# Side-chain edits in a minibinder against CymR

The target is the HTH-type transcriptional regulator CymR from an unclassified Spirochaetota bacterium, or possibly one domain of it.

Target sequence: MAGCFHFSEAISLALHAMELMARESDTVFTAKTLAERLNASEAHLAKVFQRLVKTDLVVSHRGPHGGFKLKKNPQDISLLEIFNAIEGPMRPDVCPMIKDSCPFSKCIFSGIMFKFQKEFMDFIAKNKLSDFILQG

Starting binder, 76 residues: SSIASELLSAFKNLLENNKDPRYQRHIFEFLQFFLDFFRRYRRLFGDGDGAFLFSDEDIEELERFQEKFERRLNSS

The two are predicted to dock like this:
């Protein structure tokens, strides 16, 4: 499991897609229309939305007029839920910089990196999708 | 009073007190990863008013610090 500095760009795509869906809650978006609005790969977005549907953050409606909608109100969706949907549960015991293992036997940063990761995890747990929309 | 000031102090101390090229490279890589992370998620943090948040000035200082490490590595 990689540290938070190695989180994929898929999280950023998920955040921006969900922000757009929250702002235009009456619009039913498809992967194509979201990809066009976000200037992103439709294939990449489809992979992201598979995870968002699987974790019940987004609902998919079938049919010729189908698409995606948020499953619950943006004020009820924590940013942490979005991060976990893409990367799995965050691990506070993993150094932010580490993908596999640290090359040093002793941390040269004296734990400040773990403190940063904890502060980040606390921040995204506290803040909601609605807070992200308002900050522009 | 923030994570930013703690990080800046840590990097200044490491730059001044660490001459090992392996550690210098690792510190430089950390700054690179951190700045990429911050740029990617900047919109989450708003304008830098919270206890966790970084001001534009804090980020600019980290960028200058990264340049100092890069020059040191390239000149040795």
């Amino acid at each position: 499991m990689a540290g938070c500095f190695h989180f994929s760009e898929a999280i950023s795509l998920a955040l921006h897609a969900m922000e757009l869906m929250a702002r235009e809650s009456d619009t039913v978006f498809t992967a194509k229309t979201l990809a066009e609005r976000l200037n992103a790969s439709e294939a990449h977005l489809a992979k992201v939305f598979q995870r968002l549907v699987k974790t019940d953050l987004v609902v998919s409606h079938r049919g010729p007029h189908g698409g995606f909608k948020l499953k619950k109100n943006p004020q009820d969706i924590s940013l942490l839920e979005i991060f976990n949907a893409i990367e799995g549960p965050m691990r506070p015991d993993v150094c932010p910089m580490i993908k596999d293992s640290c090359p040093f036997s002793k941390c040269i940063f004296s734990g400040i990196m773990f403190k940063f990761q904890k502060e980040f995890m606390d921040f995204i747990a506290k803040n909601k999708l609605s807070d992200f929309i308002l900050q522009g | 009073s923030s994570i930013a000031s703690e990080l800046l102090s840590a990097f200044k101390n490491l730059l001044e007190n660490n001459k090992d090229p392996r550690y210098q490279r690792h510190i430089f890589e950390f700054l690179q990863f951190f700045l990429d992370f911050f740029r990617r998620y900047r919109r989450l943090f708003g304008d830098g008013d919270g206890a966790f948040l970084f001001s534009d000035e804090d980020i600019e200082e980290l960028e200058r610090f990264q340049e100092k490490f890069e020059r040191r590595l390239n000149s040795s």

All structures and changes in binding described here are computed predictions, and none has been measured.

## L14F and F33W

This mutant merits attention because it is predicted to bind less well than the starting design, the initial incumbent. In binder helix 1, Leu14 rests on target Phe109, whereas the larger Phe14 meets Phe104 and Ile108. In helix 2, Trp33 keeps the contact of Phe33 with target Phe5 but trades His6 for Pro96. The added bulk may fit these target loops poorly, although neither edit can be blamed individually.

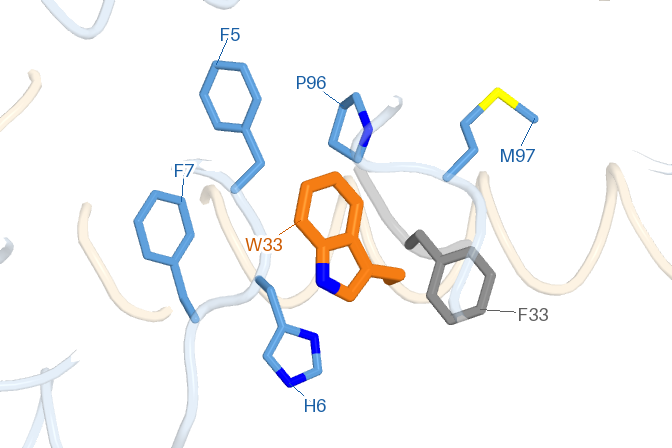
F33W near target Phe5, His6, Phe7, Pro96 and Met97, with the old side chain gray, the new one orange and the target's residues blue. Throughout, dashed lines are the polar contacts of just the one model drawn; only those that persist from model to model count as bonds in the text.

## I27Q

Judged against the incumbent, I27Q confers greatly diminished predicted binding. Ile27, in helix 2, only grazes target Ile108, yet the mutant has no reliable docked arrangement. So slight a contact does not explain the loss. One possibility is that a polar amide is unwelcome in these hydrophobic surroundings.

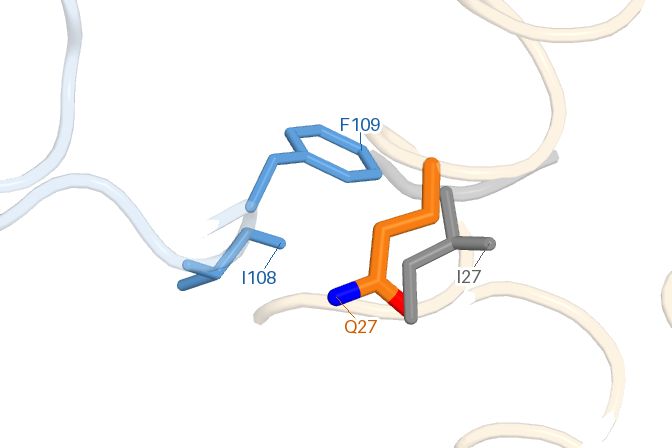
I27Q laid onto the earlier design's pose, beside target Ile108 and Phe109.

## Y23V

Against the incumbent, Y23V likely loses on binding. Both Tyr23 and Val23, in helix 2, touch target Phe104, while farther along the helix Phe33 lets go of target His6 and Phe34 of Phe5. The contacts give no clear cause, though valine's β-branched side chain is generally a modest helix former.

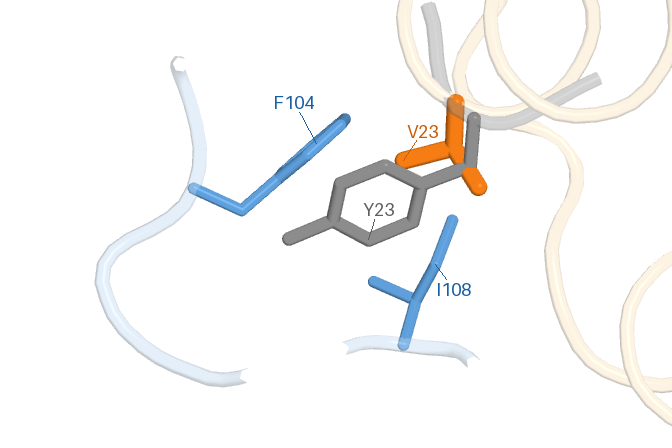
Y23V with target Phe104 and Ile108.

## R22F

Following R22F, the modelled complex is about as stable as before. Arg22, in helix 2, has no persistent partner on the target, and Phe22 reaches target Phe104. Elsewhere, binder Phe45 loses target Phe120. Another ring against Phe104, which binder Tyr23 and His26 already cover, seems to add little, and the incumbent stays.

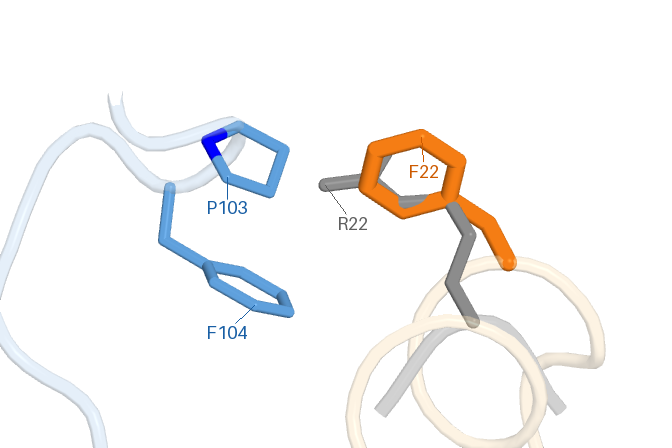
R22F with target Pro103 and Phe104.

## R40M

The predicted consequence of R40M is severely weakened binding. From helix 2, Arg40 hydrogen-bonds to the backbone of target Phe7, and both lies against Glu9 and forms a salt bridge with it. Methionine offers length without charge or a side-chain hydrogen-bond donor, and the mutant cannot be placed with confidence. Arginine's polar interactions probably help fix the binder in position.

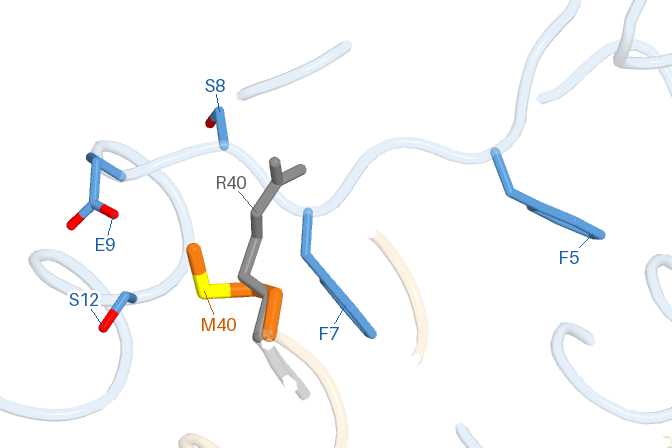
R40M with target Phe5, Phe7, Ser8, Glu9 and Ser12.

## F45H and F52Y

F45H with F52Y is instructive because the pair sharply impairs predicted binding. Phe45, in helix 2, contacts target Phe120, and Phe52, in the following loop, lies along Glu119, Phe120 and Phe123 of a target helix. Both edits bring polar groups to this largely aromatic surface, which may be why no dependable pose emerges. Their separate effects are unresolved.

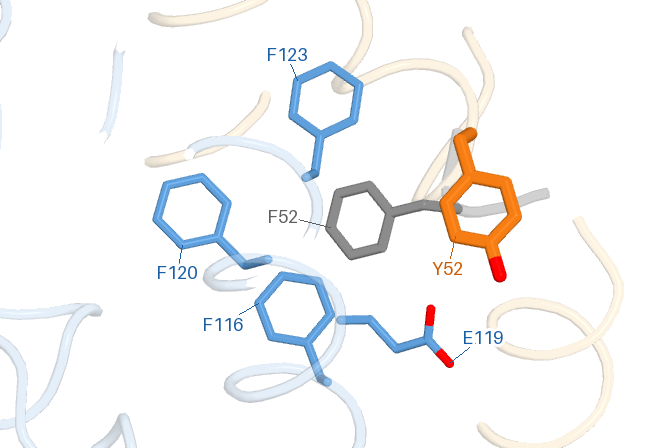
F52Y laid onto the earlier design's pose, with target Phe116, Glu119, Phe120 and Phe123.

## F37H and G46E

Compared with the incumbent, F37H with G46E confers much poorer computed binding. Phe37, in helix 2, sits among target Cys4, Phe5, Phe116 and Phe120, while Gly46, in the loop, makes no regular contact. The mutant's placement is uncertain. Histidine may be too polar for that cluster, but replacing a flexible glycine could also strain the loop.

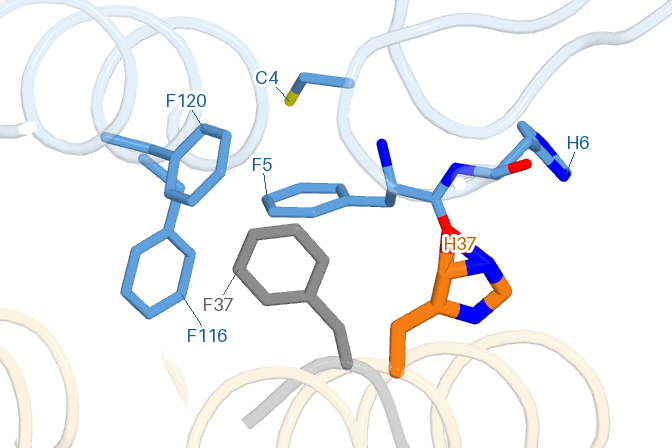
F37H with target Cys4, Phe5, His6, Phe116 and Phe120.

## R43E and F52A

R43E with F52A likely ties with the incumbent on binding. Arg43, in helix 2, hydrogen-bonds to target His16, leans on His16 and Phe132, and pairs with Glu19. Glu43 keeps none of this, and Ala52 merely brushes target Phe123. The binder shifts, however, bringing its Tyr23, His26 and Glu29 against target Pro103, Cys102 and Met97, respectively. These gains may offset the losses, but the mutant is not adopted.

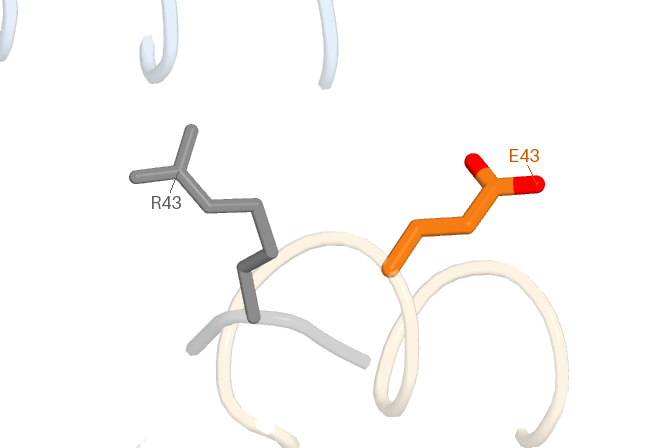
R43E, with the old binder laid onto the new pose and no target residue near enough to draw.

## F45Y

After F45Y, the complex is predicted to be far less stable. A single added hydroxyl costs binder position 45 its contact with target Phe120, and neighboring Tyr41 loses target Ile11. Burying a hydroxyl without a hydrogen-bond partner is costly, so this site probably needs a wholly nonpolar side chain. That reading also fits the earlier mutant containing F45H.

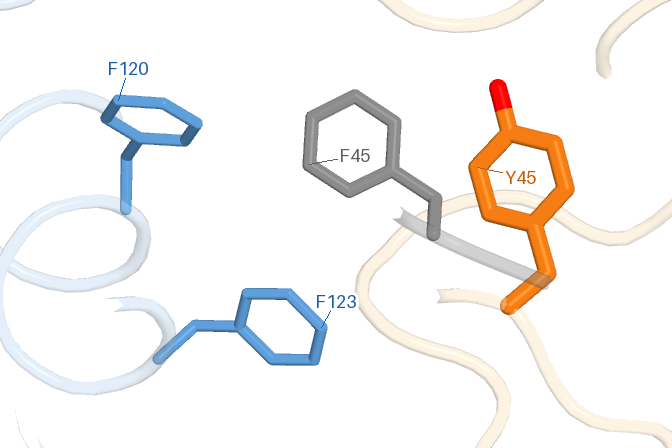
F45Y with target Phe120 and Phe123.

## F11I and I27A

The expected consequence of F11I with I27A is roughly preserved binding, and the incumbent is retained. Phe11, in helix 1, rests on target Phe109, which Ile11 and Ala27 each only skim. Binder Phe34 gains target Met113 and Phe37 gains Phe7, perhaps in compensation. Since alanine is tolerated at position 27 in this pairing, the trouble with glutamine more plausibly lies in its polarity than in the loss of isoleucine.

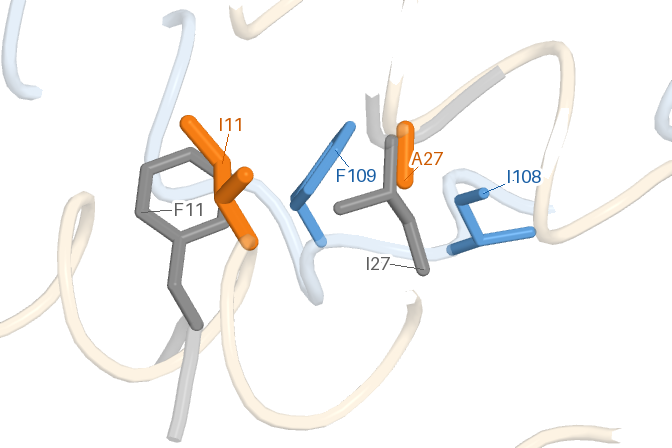
F11I and I27A with target Ile108 and Phe109.

## R43Q

R43Q deserves a look because it impairs predicted binding. Gln43 gives up arginine's contacts with target His16, Glu19 and Phe132. The binder moves, and its Ile3 loses contact with target Glu119. The missing salt bridge cannot be the whole explanation, because Glu43 also lacks it and ties when combined with F52A.

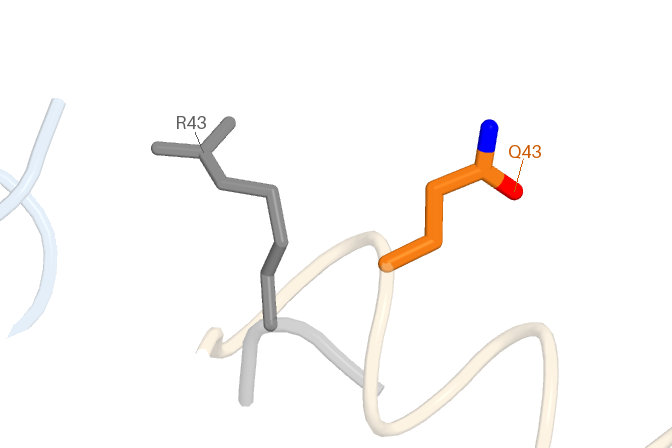
R43Q, with the old binder laid onto the new pose and no target residue within drawing range.

## Y23E and R43E

Relative to the incumbent, Y23E with R43E confers no appreciable change in predicted binding and is set aside. Glu23 still lies against target Phe104, while Glu43 again has no lasting partner. Binder Leu7 gains target Phe116 and Phe30 gains Ile98. In this combination, neither the ring at 23 nor the arginine at 43 appears indispensable. The contacts do not show why these glutamates fare better than valine or glutamine alone.

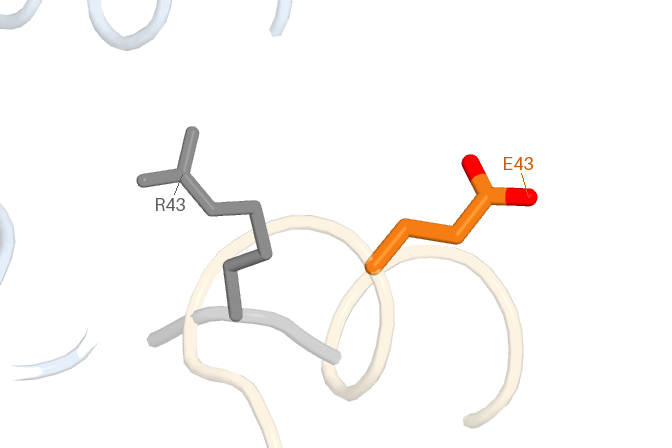
R43E, with the old binder laid onto the new pose and no target residue close enough to appear.

## I3E and F30V

Against the incumbent, I3E with F30V is expected to lose on binding. Ile3, in helix 1, lies against target Lys115 and Glu119, whereas Glu3 touches Phe116 and puts a negative charge near that of Glu119. Val30, in helix 2, retains target Met97 and Phe109 with a smaller surface. The pose changes, and binder Phe37 loses target Phe116. Charge repulsion, reduced packing or both could be responsible.

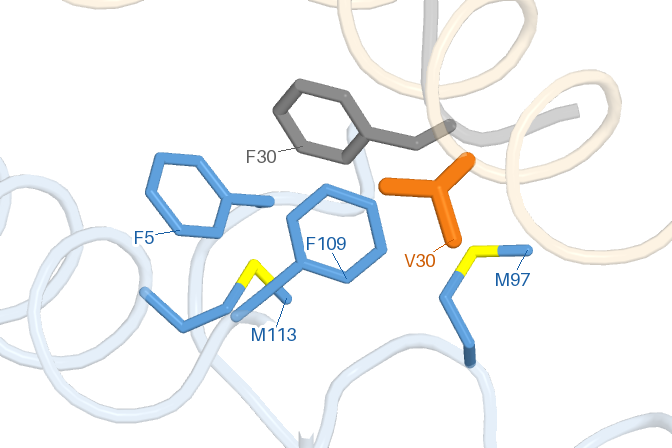
F30V with target Phe5, Met97, Phe109 and Met113.

## L7I

Following L7I, the modelled complex is more stable. Leu7, in helix 1, contacts target Met113, and Ile7 keeps it while adding Ile112 and Phe116 on the same target helix. The two side chains are equal in size and similarly hydrophobic, so the gain probably comes from shape, with the branch nearer the backbone fitting this surface better. This mutant becomes the incumbent.

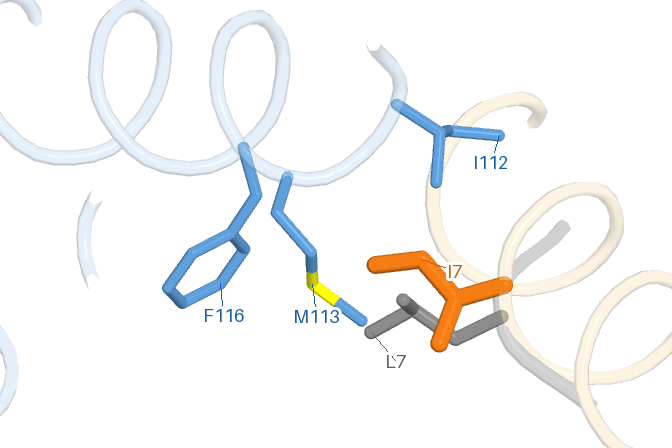
L7I with target Ile112, Met113 and Phe116.

## G48L and L53M

The computed consequence of adding G48L and L53M to the L7I design is strengthened binding. Both lie in the loop after helix 2. Gly48 has no consistent contact, whereas Leu48 nestles against target Phe123, Asn127, Asp131, Phe132 and Gln135. Conversely, Leu53 touches target Phe116 and Glu119, and Met53 has no stable partner.

The binder also shifts, with Phe34 exchanging target Phe5 for Met97 and Met113. The new patch covered by Leu48 is a plausible source of the gain, but neither edit is tested alone. Both carry forward into the new incumbent.

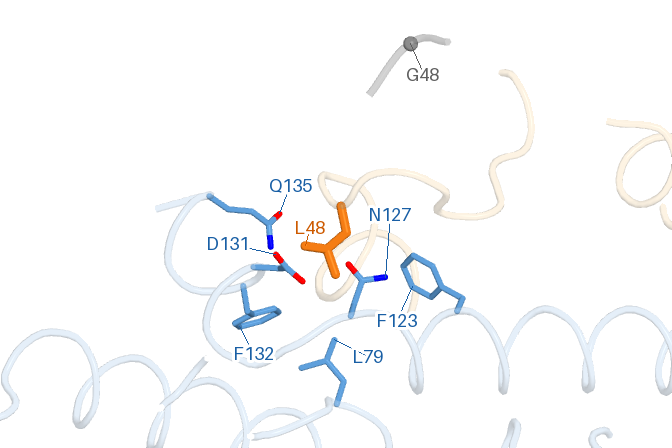
G48L, with the old binder laid onto the new pose, near target Leu79, Phe123, Asn127, Asp131, Phe132 and Gln135.

## H26Y

H26Y is notable because it greatly impairs predicted binding relative to the new incumbent. His26 and Tyr26, in helix 2, both contact target Pro103 and Phe104. Nearby, binder Phe30 loses target Pro103 and Phe34 loses Met97, although other contacts form. The larger ring may displace the helix from these loops, but the contacts alone do not account for so large a loss.

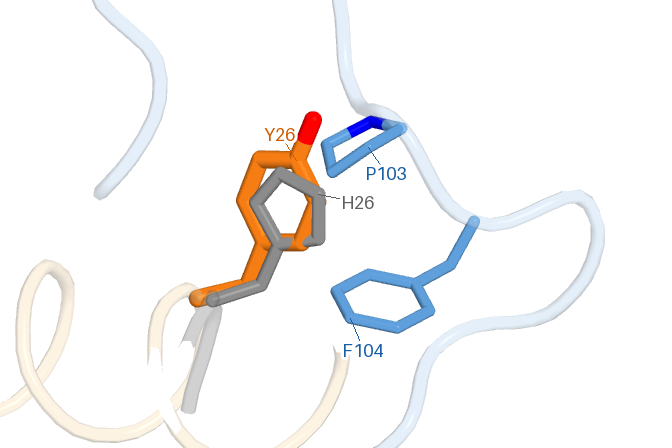
H26Y with target Pro103 and Phe104.

## The final design

The best design carries L7I, G48L and L53M. It is predicted to bind far better than the starting design, with a confidently modelled interface.

Final sequence: SSIASEILSAFKNLLENNKDPRYQRHIFEFLQFFLDFFRRYRRLFGDLDGAFMFSDEDIEELERFQEKFERRLNSS

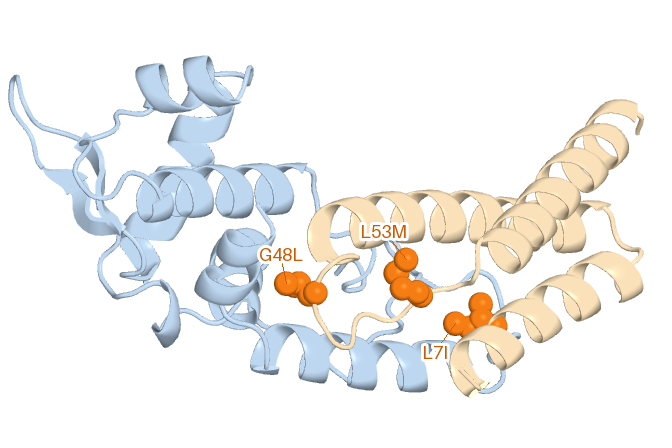
The final complex, with the target pale blue, the binder pale orange and the side chains that differ from the start as orange spheres.

## What CymR asks of a binder

The predictions favor broad nonpolar coverage of a surface rich in phenylalanine. In binder helix 1, Ile3 and Ile7 follow the target helix from Ile112 to Glu119, with isoleucine preferred to leucine at 7, and Glu6 pairs with target Lys115. In helix 2, Phe30, Phe33, Phe34 and Phe37 cover the target's loops and Phe116, while Phe45 meets target Leu15, Leu79, Phe120 and Phe123. In the binder's loop, Leu48, introduced together with Met53, extends coverage to target Phe132 and its neighbors.

Among polar residues, the models favor arginine at binder position 40, which in the final design hydrogen-bonds to the backbone of target Phe5 and Phe7, and histidine over tyrosine at 26. Position 22 accepts phenylalanine without benefit, and 43 tolerates glutamate in the pairs tried, though glutamine alone is unfavorable.

The predictions argue most clearly against glutamine at 27, methionine at 40 and tyrosine at 26 or 45, and less strongly against valine at 23. Paired edits also suggest caution with histidine at 37, extra bulk at 14 and 33, and a negative charge near target Glu119. Overall, they favor nonpolar side chains that match the target's shape or reach uncovered surface while leaving the Arg40 anchor in place.